Researcher: The target is a bacterial gluconate 2-dehydrogenase subunit 3 family protein: MSAERGSTDQVDDLIELLAPFIDPIIERINVDEFTTVEFIDVMQQDPPTAAAYAEAVRRWHENNPEYAKLVIHGQVIPQLLRRSALVEWAGFAYGEHDPYAVPAWWRKTRST

The starting design is an antibody Fv: VH: QVQLQESGPGLVKPSETLSLTCTVSGFSLTSYSLHWVRQAPGKGLEWLGVISSRGKKKYNTPFTSRLTISVDTSKNQFSLKLSSVTAADTAVYYCARQENEAFAHWGQGTLVTVSS VL: EIVLTQSPDFQSVTPKEKVTITCRASQSVFDHLHWYQQKPDQSPKLLIKHATTLESGIPSRFSGSGSGTDFTLTINSLEAEDAATYYCQQDRTQRATFGQGTKLEIK

Co-folded model of the target and the binder:
Amino acid sequence: MSAERGSTDQVDDLIELLAPFIDPIIERINVDEFTTVEFIDVMQQDPPTAAAYAEAVRRWHENNPEYAKLVIHGQVIPQLLRRSALVEWAGFAYGEHDPYAVPAWWRKTRST
Amino acid sequence: QVQLQESGPGLVKPSETLSLTCTVSGFSLTSYSLHWVRQAPGKGLEWLGVISSRGKKKYNTPFTSRLTISVDTSKNQFSLKLSSVTAADTAVYYCARQENEAFAHWGQGTLVTVSS
Amino acid sequence: EIVLTQSPDFQSVTPKEKVTITCRASQSVFDHLHWYQQKPDQSPKLLIKHATTLESGIPSRFSGSGSGTDFTLTINSLEAEDAATYYCQQDRTQRATFGQGTKLEIK
Repeated sequence: MSAERGSTDQVDDLIELLAPFIDPIIERINVDEFTTVEFIDVMQQDPPTAAAYAEAVRRWHENNPEYAKLVIHGQVIPQLLRRSALVEWAGFAYGEHDPYAVPAWWRKTRST
Repeated sequence: QVQLQESGPGLVKPSETLSLTCTVSGFSLTSYSLHWVRQAPGKGLEWLGVISSRGKKKYNTPFTSRLTISVDTSKNQFSLKLSSVTAADTAVYYCARQENEAFAHWGQGTLVTVSS
Repeated sequence: EIVLTQSPDFQSVTPKEKVTITCRASQSVFDHLHWYQQKPDQSPKLLIKHATTLESGIPSRFSGSGSGTDFTLTINSLEAEDAATYYCQQDRTQRATFGQGTKLEIK
């Protein structure tokens, strides 16, 4: 049922909502590599980004917040990280567990 | 540039162990997740397993008791061993490098025939 | 295990036609779905990543769409060199699976 509310248009809305916050969060992480879960934890701790995350969940529909998190963690955040020039995908985080997504490692890119 | 090349015997007898090596160049073996994929003649692609940049291994469920993937960084090689082979293991074997979840670089493949 | 089912298994096509190949997942893979082209006696070649992103060097007549369980590879204005077998592949579960393949032949 709620899968129909996860159409491409709704995913694009969440991407637009969260996009401004991605690079600032990456810059605040003080290590060269981090997991998707660690990135989302930072997003949820900082008041402006936590508010954006909560709004993303609300836009999906208050009636199914767990499915909203599946889409946000499994599609929206990974897509935004893939688009960022500040990181590169560094493999799946084999052995790590997340109820909403398969976590990956992200490595900060180097100046060249 | 980025290259992967499979090597090993073309013929293996039933019940023996199939051993293959993928030699890489143009990148650091320990910076990427490296996979084995096979294709039986006239059939589709079948994922066998992975060794991650951090040394973690994952094997496709049907192969967990027979498959070993290992790496030798001093030789720029990673390897596959498949024990107790049968004719059903006859296939072209590919090694592949994973980038952004997808298999962007493949070796040219090596045919292994299991025949009595 | 996530099963990917492609349709059709085989299609005979005319140059310059629009060709559509579908891939259906047994459970949602979100956008973790990739497309490959394989010509006879060659290795697979990555065409599209994450359902819609065209790989560098791939002609713009190829496009991908879909998310969740239903995905489509489209070839706008087919060329003779596009005769090949096409595979979808998912990696949402850290256990990669491929569709059974769709073979396109030139009529």

How does it sit, numbering each chain sequentially?

Modeller: Heavy-chain V50, S52 and K58 and light-chain Q94 surround target loop residue Y94. Heavy-chain R54 pairs with target E33, while CDR-H3 rests against target W89 and F92. Light-chain F30, D31, H32 and H50 meet the target's helical stretch from L70 to R82. All structures and binding effects here are computed and would need experimental confirmation.

Researcher: Light-chain T93 grazes target V102. What's the binding outcome of T93I?

Modeller: A large predicted reduction. No reliable pose emerges, and that slight contact doesn't explain the loss.

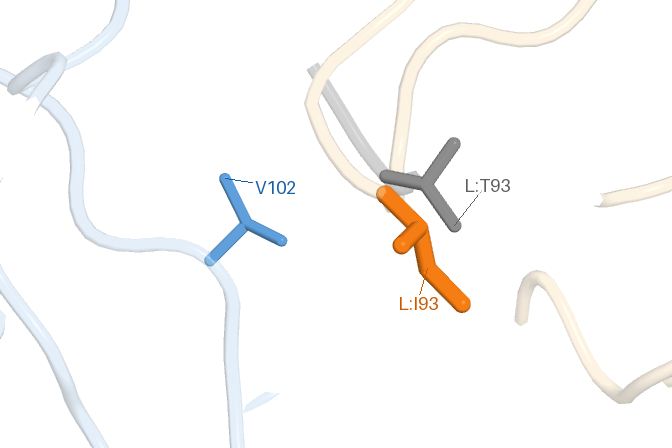
Light-chain T93I overlaid on the earlier pose, with the old side chain gray, the new orange and target V102 blue. Each close-up shows one of several predicted models, with close polar atoms joined by dashes; only those that persist from model to model count as bonds in the text.

Researcher: Heavy-chain N100, in CDR-H3, brushes target R82 and W89. Is N100F going to bind worse?

Modeller: Yes, far worse in the prediction, with no dependable placement. A phenyl ring may be too bulky here.

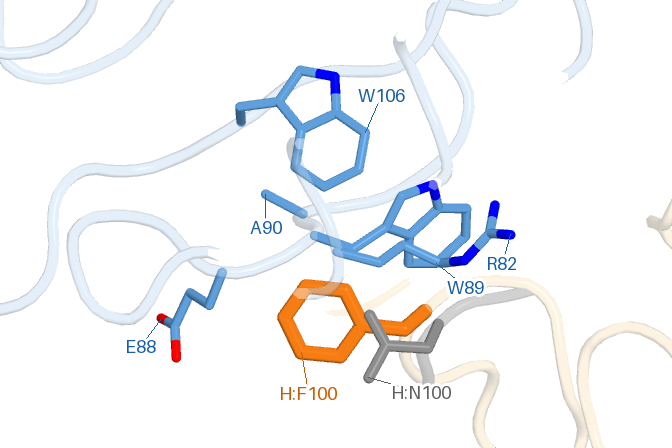
Heavy-chain N100F overlaid on the earlier pose near target R82 and W89.

Researcher: Heavy-chain K56 skims target Y94, and light-chain F30 lies against target L70, V71, G74 and Q75. Would heavy-chain K56V + light-chain F30I be preferred?

Modeller: No, the start is predicted to bind better. The pose is uncertain; losing the ring's broad coverage may hurt, but neither swap is isolated.

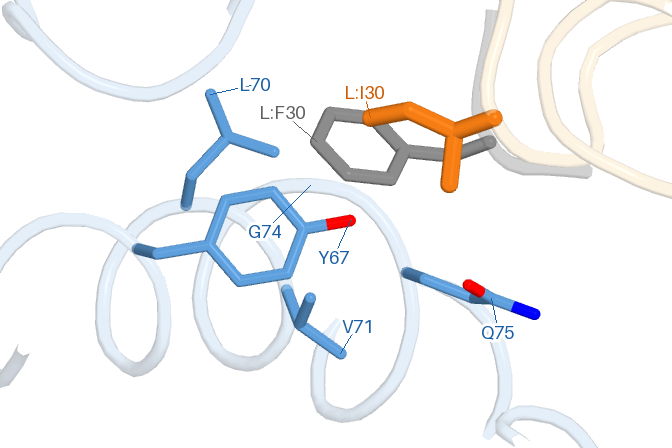
Light-chain F30I beside target L70, V71, G74 and Q75.

Researcher: Light-chain H50, in CDR-L2, leans on target R82 and hydrogen-bonds to it. What does H50S do to binding?

Modeller: Predicted binding drops sharply, leaving no clear pose. Serine is probably too short to replace either interaction.

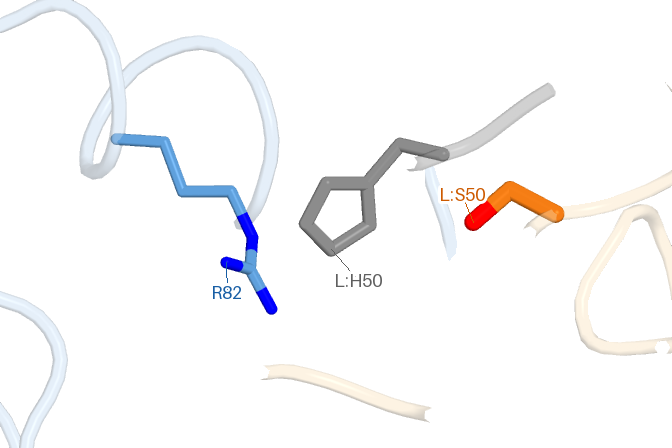
Light-chain H50S beside target R82.

Researcher: Will heavy-chain K56W, replacing the lysine that skims target Y94, bind worse?

Modeller: Yes, worse as modelled, and without a trustworthy pose. This CDR-H2 position may suit a flexible, charged chain better than a bulky ring.

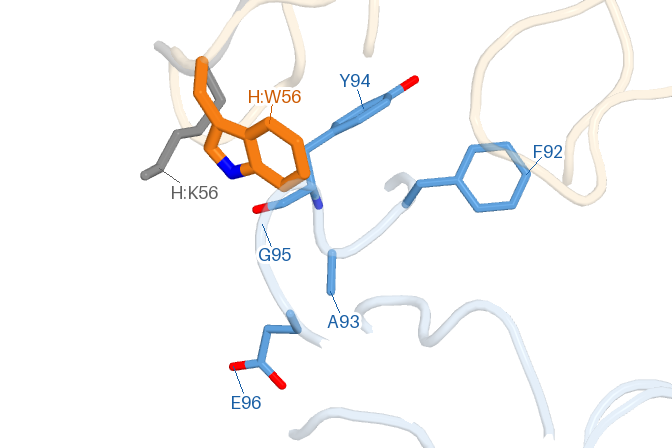
Heavy-chain K56W overlaid on the earlier pose near target F92 through E96.

Researcher: Light-chain D91, in CDR-L3, sits against target F92. Would D91S be preferred over the start?

Modeller: Yes, it is predicted to bind better and becomes the best design so far. Serine only grazes F92, while light-chain R92 gains a hydrogen bond to the backbone of target Y100. Removing a charge beside an aromatic ring may lower the cost of shedding water.

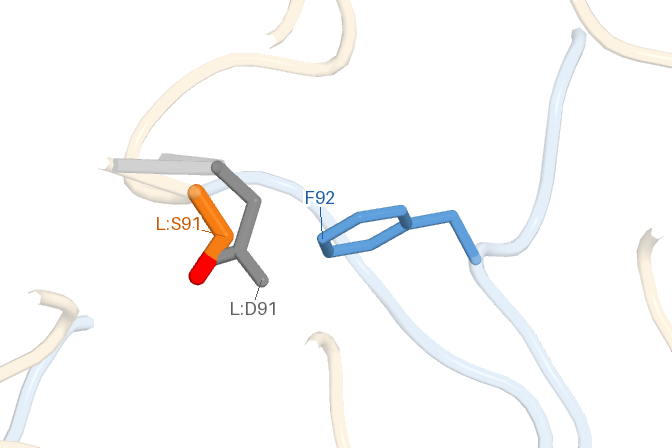
Light-chain D91S beside target F92.

Researcher: Light-chain D31 contacts target Q75, hydrogen-bonds to Q79 and forms a salt bridge with R82. What's the outcome of adding D31E?

Modeller: A large reduction in predicted binding, with no settled pose. The charge is unchanged, so the extra length probably misaligns those bonds.

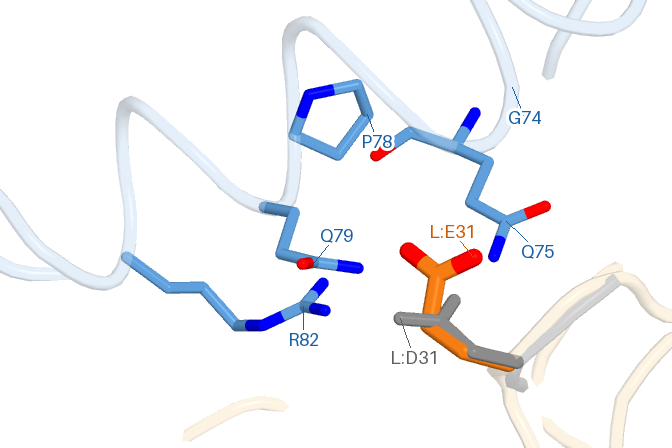
Light-chain D31E overlaid on the earlier pose near target Q75, Q79 and R82.

Researcher: Is light-chain D31A, in that same network, going to bind worse?

Modeller: Yes, it is expected to bind far worse, and its placement is unresolved. Alanine can make neither polar interaction, which likely explains it.

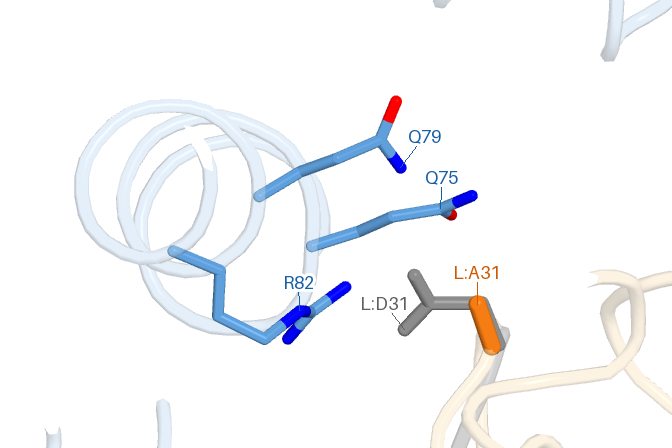
Light-chain D31A overlaid on the earlier pose near target Q75, Q79 and R82.

Researcher: Heavy-chain V50 touches target Y94, while heavy-chain R54 salt-bridges to target E33 and rests on W105. Would V50Y + R54F be preferred?

Modeller: No, predictions strongly favor the best design so far. The mutant has no reliable pose; crowding at Y94, a lost salt bridge, or both could be responsible.

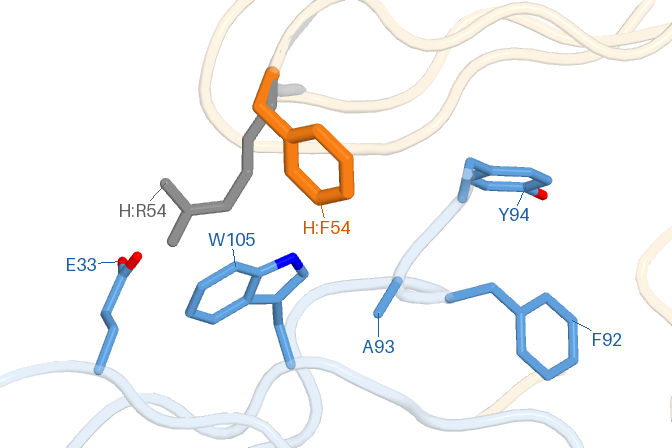
Heavy-chain R54F overlaid on the earlier pose near target E33 and W105.

Researcher: What comes of light-chain H50E, replacing the histidine bonded to target R82?

Modeller: A steep fall in predicted binding, with the pose undetermined. Since serine also fares badly, the ring's shape and hydrogen bonding probably matter more than offering arginine an opposite charge.

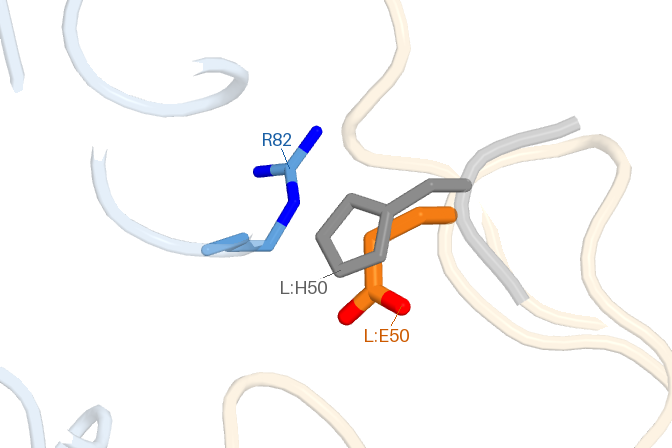
Light-chain H50E beside target R82.

Researcher: Heavy-chain S31 just reaches target R107, and heavy-chain K56 now rests against target Y94. Will S31V + K56Q bind worse?

Modeller: Yes, far worse by prediction, without a credible pose. Every mutant replacing K56 loses ground, suggesting lysine is useful, though S31V may contribute here.

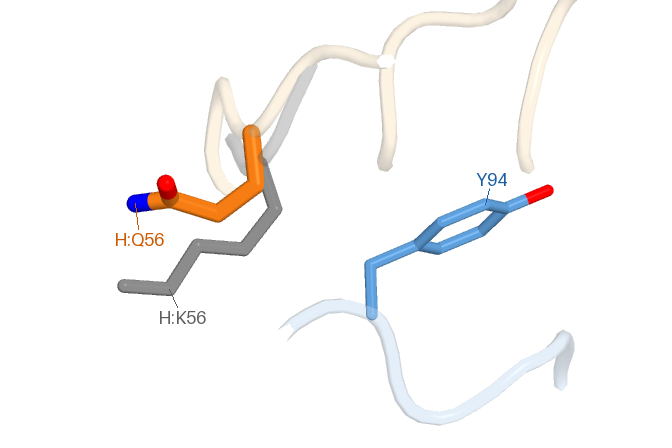
Heavy-chain K56Q overlaid on the earlier pose near target Y94.

Researcher: Heavy-chain S52 contacts target Y94, and light-chain D31 holds target Q75, Q79 and R82. Would S52R + D31E be preferred?

Modeller: No, the best design so far has much better predicted binding. No convincing pose emerges. D31E is very damaging alone, so the arginine's effect is unclear.

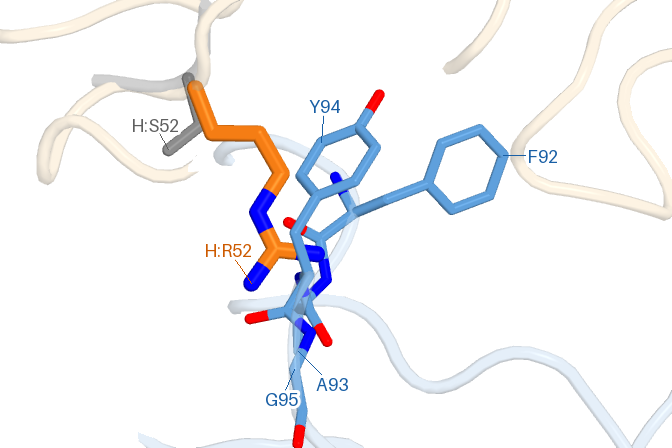
Heavy-chain S52R overlaid on the earlier pose near target F92 through G95.

Researcher: Heavy-chain S53, in CDR-H2, lightly touches target A90. What's the binding outcome of S53H?

Modeller: A large predicted improvement, and it is carried forward. Histidine hydrogen-bonds to target E33 and the A90 backbone, and nestles against E33 and W105. Its polar ring plausibly fills space that serine leaves empty. Elsewhere, heavy-chain N100 settles against target R82, while light-chain F30 loses contact with target G74.

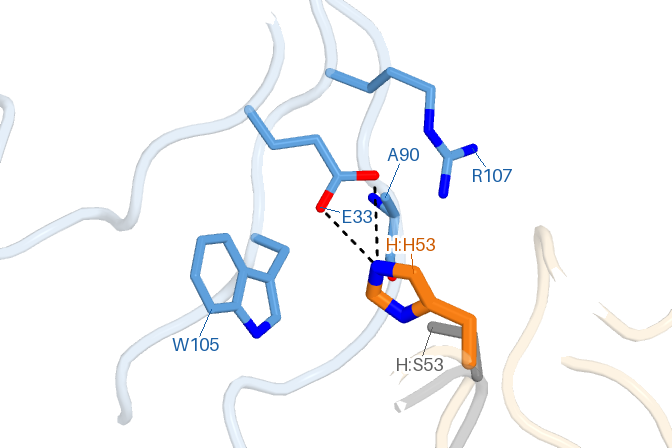
Heavy-chain S53H among target E33, A90, W105 and R107.

Researcher: Heavy-chain R54 still engages target E33 and W105. Is R54I going to bind worse?

Modeller: Yes, predicted binding is worse. Isoleucine keeps the W105 contact but loses the E33 salt bridge, the likely cause. Light-chain Q94 also loses its contact with target F92.

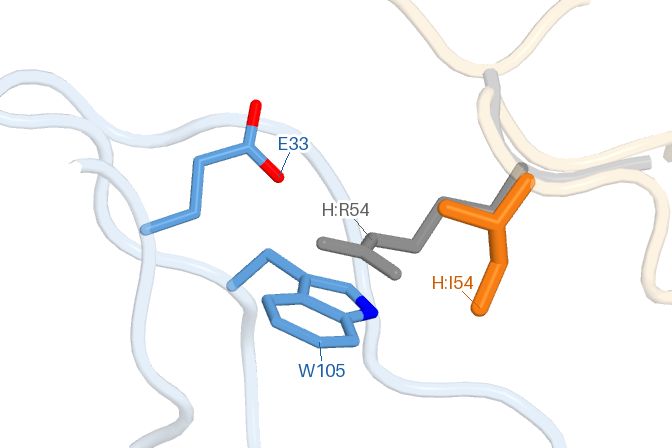
Heavy-chain R54I beside target E33 and W105.

Researcher: The heavy-chain S31 backbone now hydrogen-bonds to target R107. Light-chain Q94 touches target F92, Y94 and V102 and bonds to the A93 backbone. Would S31R + Q94G be preferred?

Modeller: Yes, it is predicted to bind better, and both swaps stay. Arginine keeps the backbone bond and lies against R107 despite their like charges. Glycine's backbone hydrogen-bonds to target Y94. Light-chain F30 regains target G74, while heavy-chain S52 loses target Y94 and light-chain R92 loses its bond to target Y100. Added packing or a more flexible CDR-L3 could help, but neither swap can be credited alone.

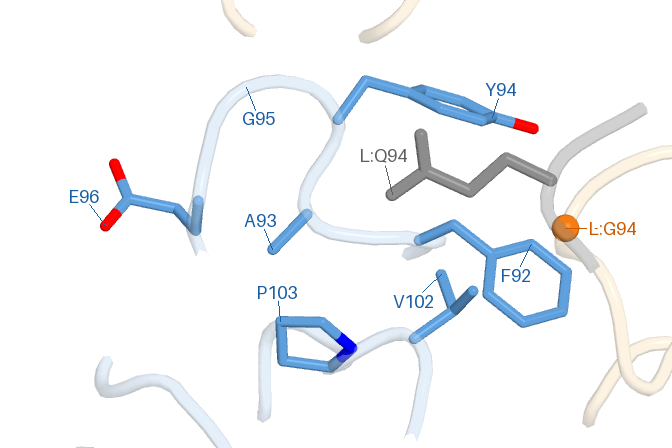
Light-chain Q94G near target F92, A93, Y94 and V102.

Researcher: Heavy-chain E99 brushes target W89, and light-chain H32 hydrogen-bonds to the target G74 backbone. What's the outcome of E99D + H32Y?

Modeller: No meaningful shift in predicted binding, so neither is kept. Both contacts persist, tyrosine adds packing against G74, and heavy-chain S52 regains target Y94. Losses may offset this: target R82 loses its heavy-chain N100 contact and its salt bridge with heavy-chain E101, and light-chain D31 slips off target Q75.

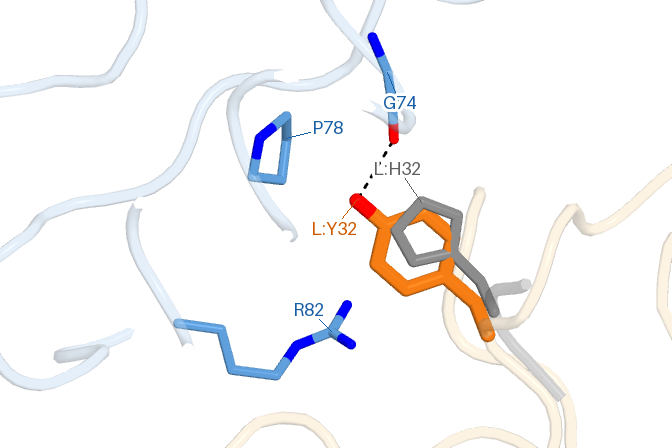
Light-chain H32Y beside target G74, P78 and R82.

Researcher: Light-chain F30 covers target L70, V71, G74 and Q75, and light-chain T93 grazes target V102. Will F30Y + T93Y bind worse?

Modeller: Yes, far worse as computed, with no dependable pose. Both positions also feature in earlier losses. An awkward hydroxyl on the helical patch or crowding near V102 could be responsible.

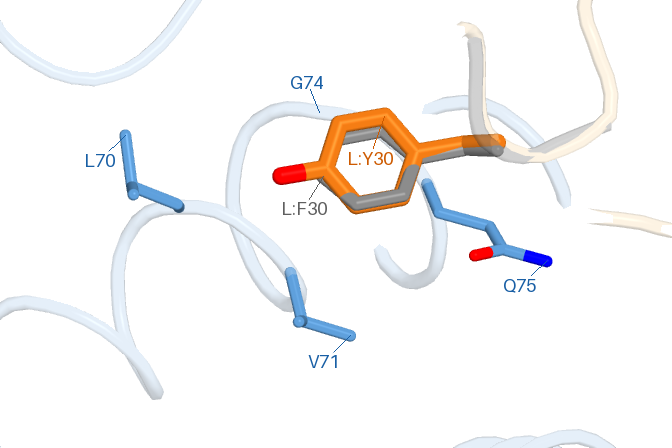
Light-chain F30Y overlaid on the earlier pose near target L70, V71, G74 and Q75.

Researcher: Which design is best overall?

Modeller: The one with heavy-chain S31R + S53H and light-chain D91S + Q94G. It has a confidently modelled interface and is predicted to bind far better than the start: VH: QVQLQESGPGLVKPSETLSLTCTVSGFSLTRYSLHWVRQAPGKGLEWLGVISHRGKKKYNTPFTSRLTISVDTSKNQFSLKLSSVTAADTAVYYCARQENEAFAHWGQGTLVTVSS VL: EIVLTQSPDFQSVTPKEKVTITCRASQSVFDHLHWYQQKPDQSPKLLIKHATTLESGIPSRFSGSGSGTDFTLTINSLEAEDAATYYCQQSRTGRATFGQGTKLEIK

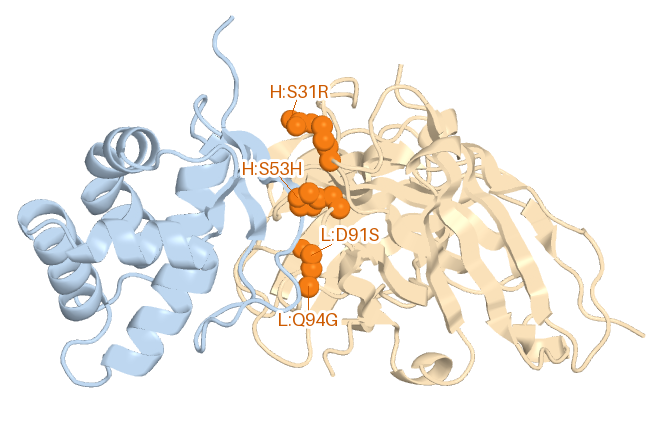
The final complex, target pale blue and binder pale orange, with side chains that differ from the start as orange spheres.

Researcher: What does this target want from a binder?

Modeller: On the heavy chain, the predictions favor histidine at 53 and arginine at 54, combining polar bonds to target E33 with packing against W105. Heavy-chain V50, K56 and K58 flank target Y94, while heavy-chain Q98 and E101 cover target W89.

On the light chain, they favor a short acid at 31 and histidine at 50 for target R82, and small, neutral serine at 91 beside target F92. Support for light-chain F30 and G94 and heavy-chain R31 comes only from paired swaps.

They argue against lengthening or removing the light-chain D31 acid, replacing light-chain H50, or giving up the salt bridge to target E33. Bulkier hydrophobic residues are also disfavored at heavy-chain 56 and 100 and light-chain 93, where a slight starting contact need not mean there is room to fill.